# Shaping a nanobody against a tail assembly chaperone

A methionine stood out on one helix of the target, a tail assembly chaperone, its flexible, greasy side chain set among more polar neighbors. The binder was a 123-residue nanobody. Calculations supplied every structure and binding verdict here; none came from experiment.

Target: MASFSLDNIRTAAEAKYGSTDIELGDDTIRLLNPLRLPKAKRTALSQLQDRMGGEDADQEELLSEAIRLVAEHPKAADKLLKEVGGDLAVLAEIFDRYGKGAQVGEASASAT

Starting nanobody: QVQLVESGGGLAKPGGSLRLSCVATGTIFVILGMGWYRQAPGKDRELVAEIKIFGKINYADSVKGRFTISRDDAKNAVYLQMSDLKSEDTAVYYCNINALDIEGNKLKNKNYWGQGTRVTVSS

Numbering ran sequentially along each chain, without an antibody scheme. At the start, the target's methionine, M52, met the binder's CDR1 and CDR3, while the binder's F54, in CDR2, lay against target residues L45, Q49, F95 and Y98. Each round modified the template, the best design so far.

## Round 1: F29L+I53V+N109R

F29 (CDR1) rested on target A92, I53 (CDR2) grazed target Q49 and F95, and N109 (CDR3) hydrogen-bonded to the target's M52 backbone. The predicted verdict was neutral, and the template stayed. L29 kept A92, V53 made a backbone hydrogen bond with Q49, and R109 bonded to the target's G53 backbone instead, apparently an even trade.

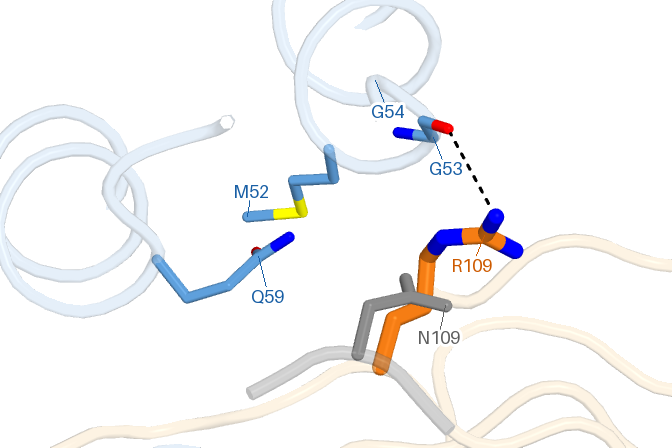
N109R near target M52, G53 and Q59, with the old side chain gray, the new one orange and target residues blue. The close-ups each come from a single predicted structure, whose polar contacts are dashed; the description keeps to bonds found in a majority of the models.

## Round 2: L32F+I51N+N109Q

L32 (CDR1) leaned on target M52, I51 (CDR2) brushed target Q103, and N109 bonded to the M52 backbone. Once these replacements were introduced, the modelled interaction weakened. F32 and Q109 preserved their contacts and N51 hydrogen-bonded to Q103, but the binder's F54 lost its backbone bond to target Q49, possibly the greater cost.

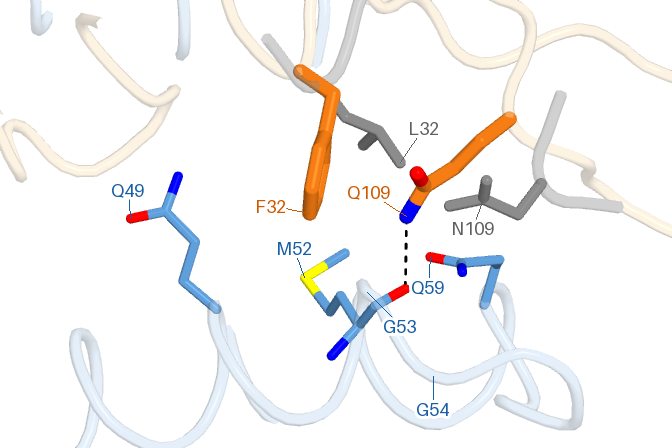
N109Q and L32F beside target Q49, M52 and Q59.

## Round 3: N98L+N109S

In CDR3, N98 had no stable target contact, while N109 held its bond to target M52. This pair outperformed the template in predicted binding and replaced it. Both new residues touched the target only lightly, but the nanobody shifted: its F54 gained target M52 and A66, and its K56 reached target S46. The benefit probably came from this reseating, though neither replacement could be credited alone.

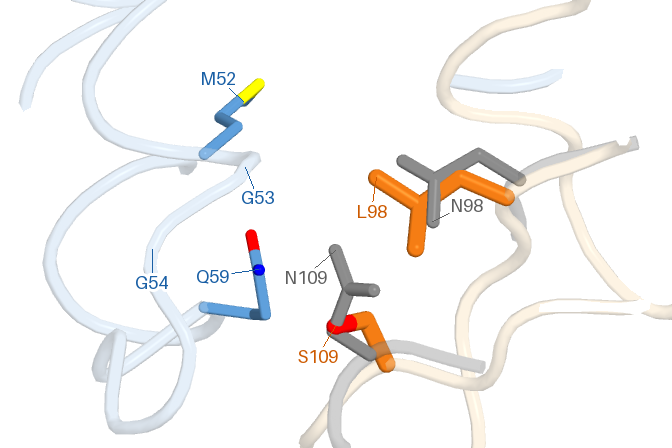
N109S and N98L near target M52, G53 and Q59.

## Round 4: V30Y+G55E+S109W

V30 (CDR1) sat against target A92 and D96, G55 (CDR2) skimmed target Q49 and V104, and S109 grazed target M52 and Q59. The trio was a severe setback for predicted binding. No reliable complex emerged, so contacts could not be read. Three small residues had grown at once, making crowding plausible.

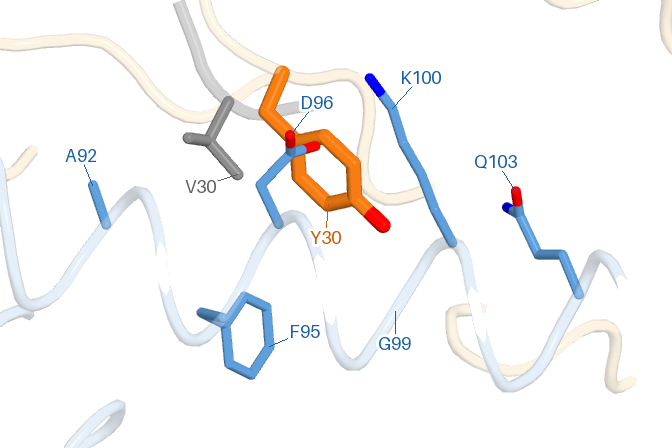
V30Y with target A92, F95 and D96.

## Round 5: I53L

I53 lightly touched target Q49, M52, F95 and G99. Modelled binding with leucine was worse than the template's. L53 remained a marginal contact, while the binder's F54 lost target A66 and its K56 lost target S46. In this setting, moving the side chain's branch point may have unsettled the loop.

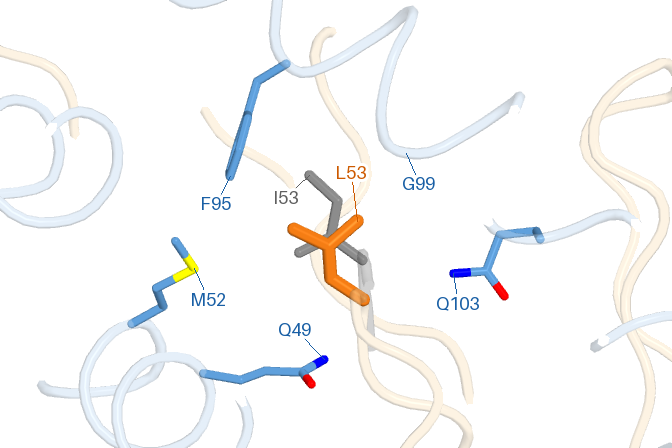
I53L among target Q49, M52, F95 and G99.

## Round 6: K52W

K52 (CDR2) lay on target Q49 and formed a salt bridge with target D50. With tryptophan introduced, predicted affinity rose, and this design became the template. W52 covered target Q49, M52 and G53, while the binder's L32 and I53 also settled onto M52. Because G53 had no side chain, the helix offered a flat patch, where a broad ring was probably worth more than the salt bridge.

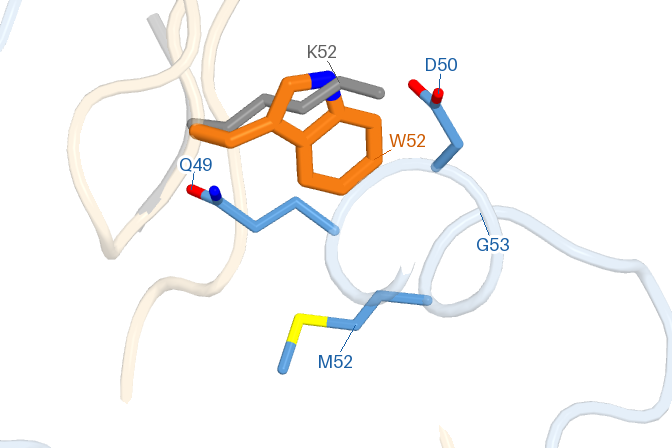
K52W against target Q49, D50, M52 and G53.

## Round 7: V30A

V30 contacted target A92 and D96. The computed verdict on alanine was neutral, leaving the template in place. A30 kept only D96 and a few other contacts loosened, but the binder's I102 gained target L88. Valine's extra methyl groups seemed dispensable.

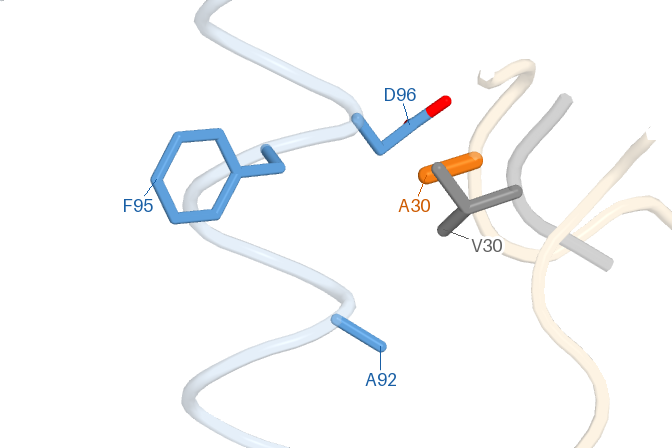
V30A beside target A92, F95 and D96.

## Round 8: L32K+F54L+K106N

L32 touched target M52 and Q59, and K106 (CDR3) brushed target L88. F54 was nested among target L45, Q49, M52, A66, F95 and Y98. Once all three changed, the predicted interaction weakened. K32 hydrogen-bonded to Q59 and the M52 backbone, and N106 stayed peripheral, but L54 no longer reached M52 or A66. An underfilled hydrophobic pocket was one likely cause; the binder's L107 also lost its backbone bond to Q59.

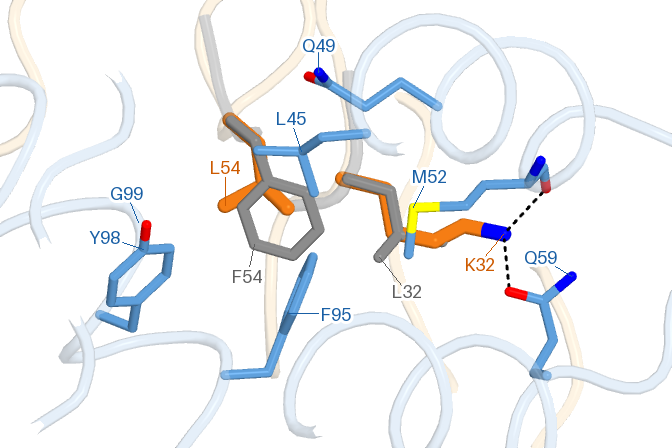
F54L and L32K with target L45, Q49, M52, Q59, F95 and Y98.

## Round 9: G55E

G55 now made a backbone hydrogen bond with target Q49. Against the glutamate variant, the template was predicted to be by far the better binder. The new side chain only skimmed target P34, Q49, A102 and Q103, and the backbone bonds to Q49 from binder positions 55 and 56 both vanished. Glycine may have allowed a turn that glutamate could not, so this replacement could have accounted for round 4.

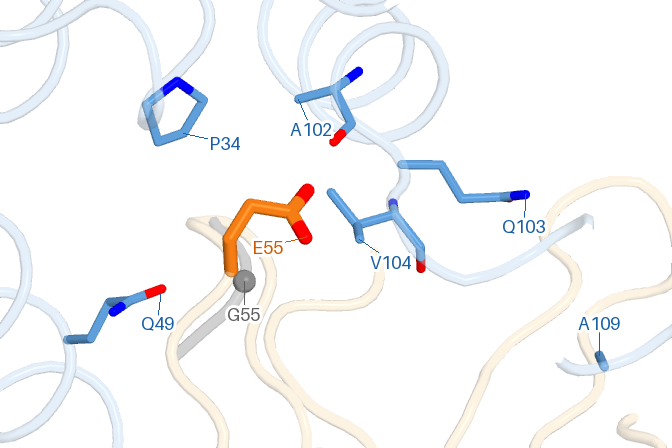
G55E near target P34, Q49, A102 and Q103.

## Round 10: N111S

N111 (CDR3) made no lasting contact with the target. Serine was a neutral change for predicted binding and was not kept. It made no contact either, which probably explained the indifference, although the binder's S109 eased off target Q59.

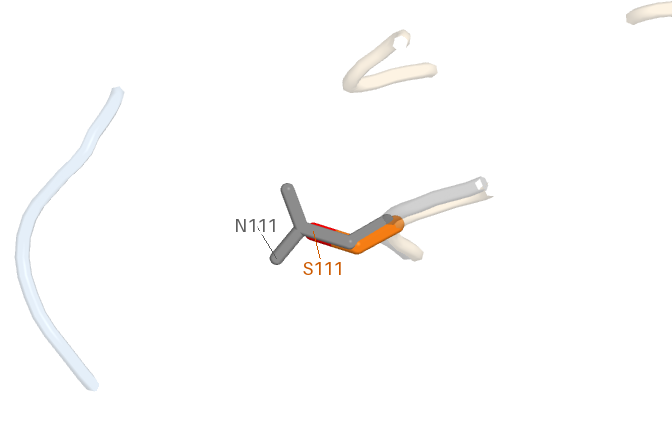
N111S, with no target residue close enough to draw.

## Round 11: I53L+N105D

I53 now pressed on target M52 and G99, and N105 (CDR3) grazed target L88. Computed binding about equalled that of the template, which was retained. L53 moved onto target F95, and D105 stayed marginal. The binder's F54 gained target V70 while its K56 lost contacts with Q49 and D50, changes that perhaps cancelled.

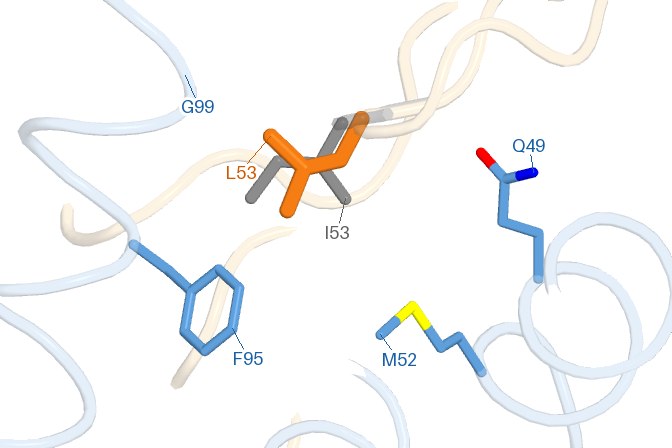
I53L with target Q49, M52, F95 and G99.

## Round 12: V30A+I53R+S109P

V30 met target A92 and D96, I53 met target M52 and G99, and S109 rested on target Q59. With these replacements, predicted affinity fell. R53 formed a salt bridge with D96, A30 hardly made contact, and P109 moved to target G53 and E55. The nanobody shifted, pulling its W52 off G53 and its F54 off M52. The new ion pair apparently could not repay the lost packing.

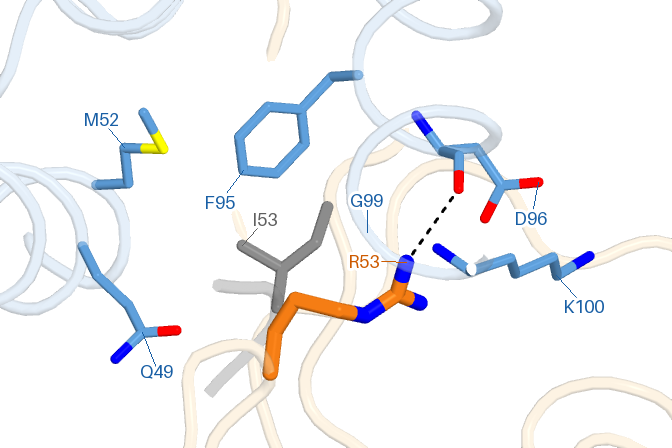
I53R near target Q49, F95, D96 and G99.

## Round 13: F29L+V30A+I53L

F29 lay on target A92, V30 on target A92 and D96, and I53 on target M52 and G99. The computed verdict was a gain, and the combination became the template. The nanobody repositioned: L29 merely brushed D96, A30 nestled against target F95 and D96, and L53 made a backbone bond with target Q49. The binder's F54 added target P34 and V70.

Smaller CDR1 side chains may have let F54 sit deeper. Neither V30A nor I53L had helped alone, and F29L was never isolated, so the credit belonged to the set.

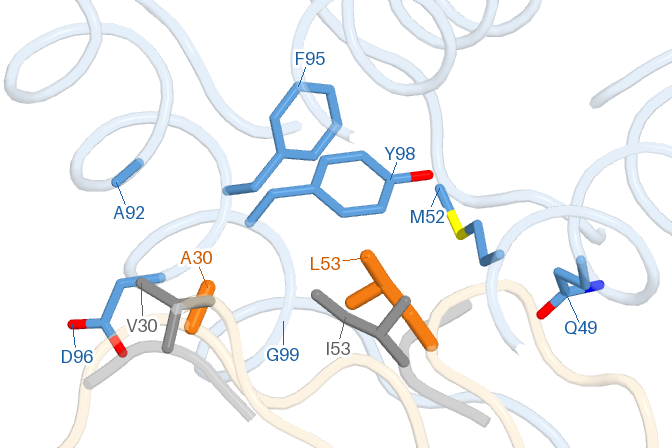
I53L and V30A with target Q49, A92, F95 and D96.

## Round 14: G55N

G55 still held its backbone bond to target Q49. Once asparagine was introduced, the modelled interaction weakened. N55 lost that bond and only grazed target P34, Q49 and A102. Asparagine often substitutes for glycine in turns, yet even its neutral side chain seemed to fit poorly here.

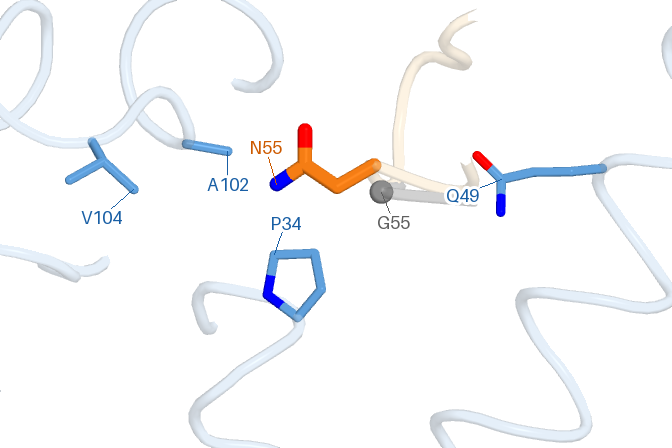
G55N near target P34, Q49, A102 and V104.

## Round 15: W52K+S109K

W52 covered target Q49 and G53, and S109 hydrogen-bonded to target Q59. The template was predicted to bind far better than this double-lysine design. K52 kept only Q49, while K109 left Q59 and formed a salt bridge with target E55. The complex shifted, and the binder's F54 lost its backbone bond to Q49. Removing the tryptophan probably contributed, given round 6.

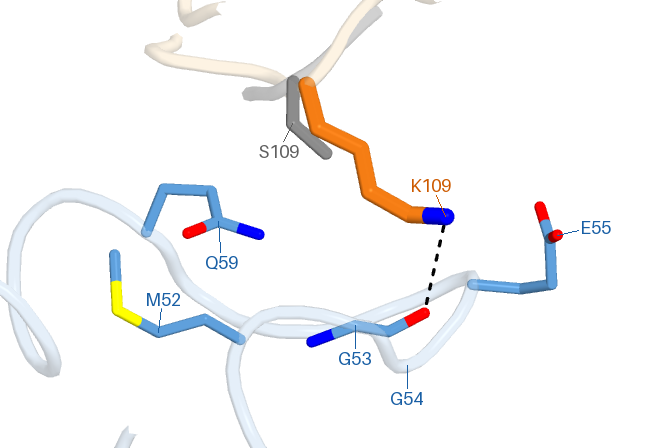
S109K beside target G53, E55 and Q59.

## Round 16: A30E+G55T

A30 fitted against target F95 and D96, and G55 bonded to target Q49. The pair was a major setback for predicted binding. E30 placed a negative charge beside D96, T55 lost the Q49 bond, and the binder's F54 withdrew from target P34 and V70. Charge repulsion and a distorted turn were both plausible causes, which a new salt bridge between binder K108 and target D56 did not offset.

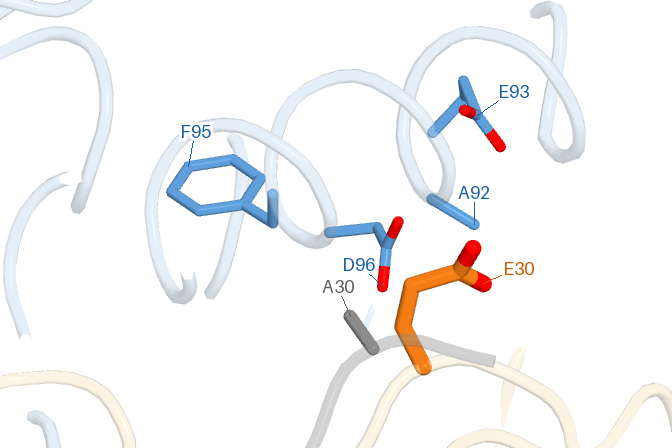
A30E near target A92, E93, F95 and D96.

## What the target favored

The best design came from round 13 and carried F29L+V30A+K52W+I53L+N98L+N109S. It was predicted to bind far better than the starting nanobody, with a confidently modelled interface.

Final nanobody: QVQLVESGGGLAKPGGSLRLSCVATGTILAILGMGWYRQAPGKDRELVAEIWLFGKINYADSVKGRFTISRDDAKNAVYLQMSDLKSEDTAVYYCNILALDIEGNKLKSKNYWGQGTRVTVSS

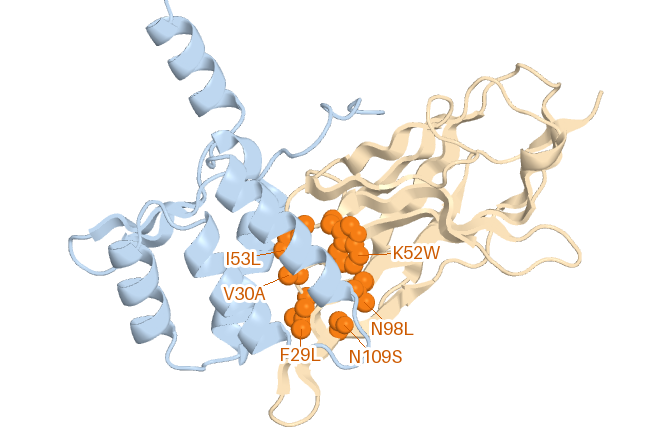
The final complex, with the target pale blue, the binder pale orange and side chains changed from the start as orange spheres.

The predictions favored an interface centered on CDR2. The binder's F54 filled a largely hydrophobic pocket formed by target P34, L45, Q49, M52, A66, V70, F95 and Y98. Binder position 52 favored a broad aromatic ring over target Q49 and G53, and position 55 favored glycine. Binder residues 53 to 55 all made backbone hydrogen bonds with Q49, while K56 engaged target S46 and D50. The choice between isoleucine and leucine at 53 depended on context.

Around this core, the models favored a small, uncharged binder residue at 30, facing target F95 and D96, and serine at 109 beside target Q59, although both entered in combinations. The binder's L100, I102 and L107, never varied, supplied hydrophobic contacts across target L63, L88 and A92.

The predictions argued against any tested side chain at binder position 55 and, less firmly, against a smaller residue at 54 or an acid at 30. Above all, they disfavored gaining a salt bridge or hydrogen bond at the expense of the packing around W52 and F54 or the loop's hold on the target's Q49.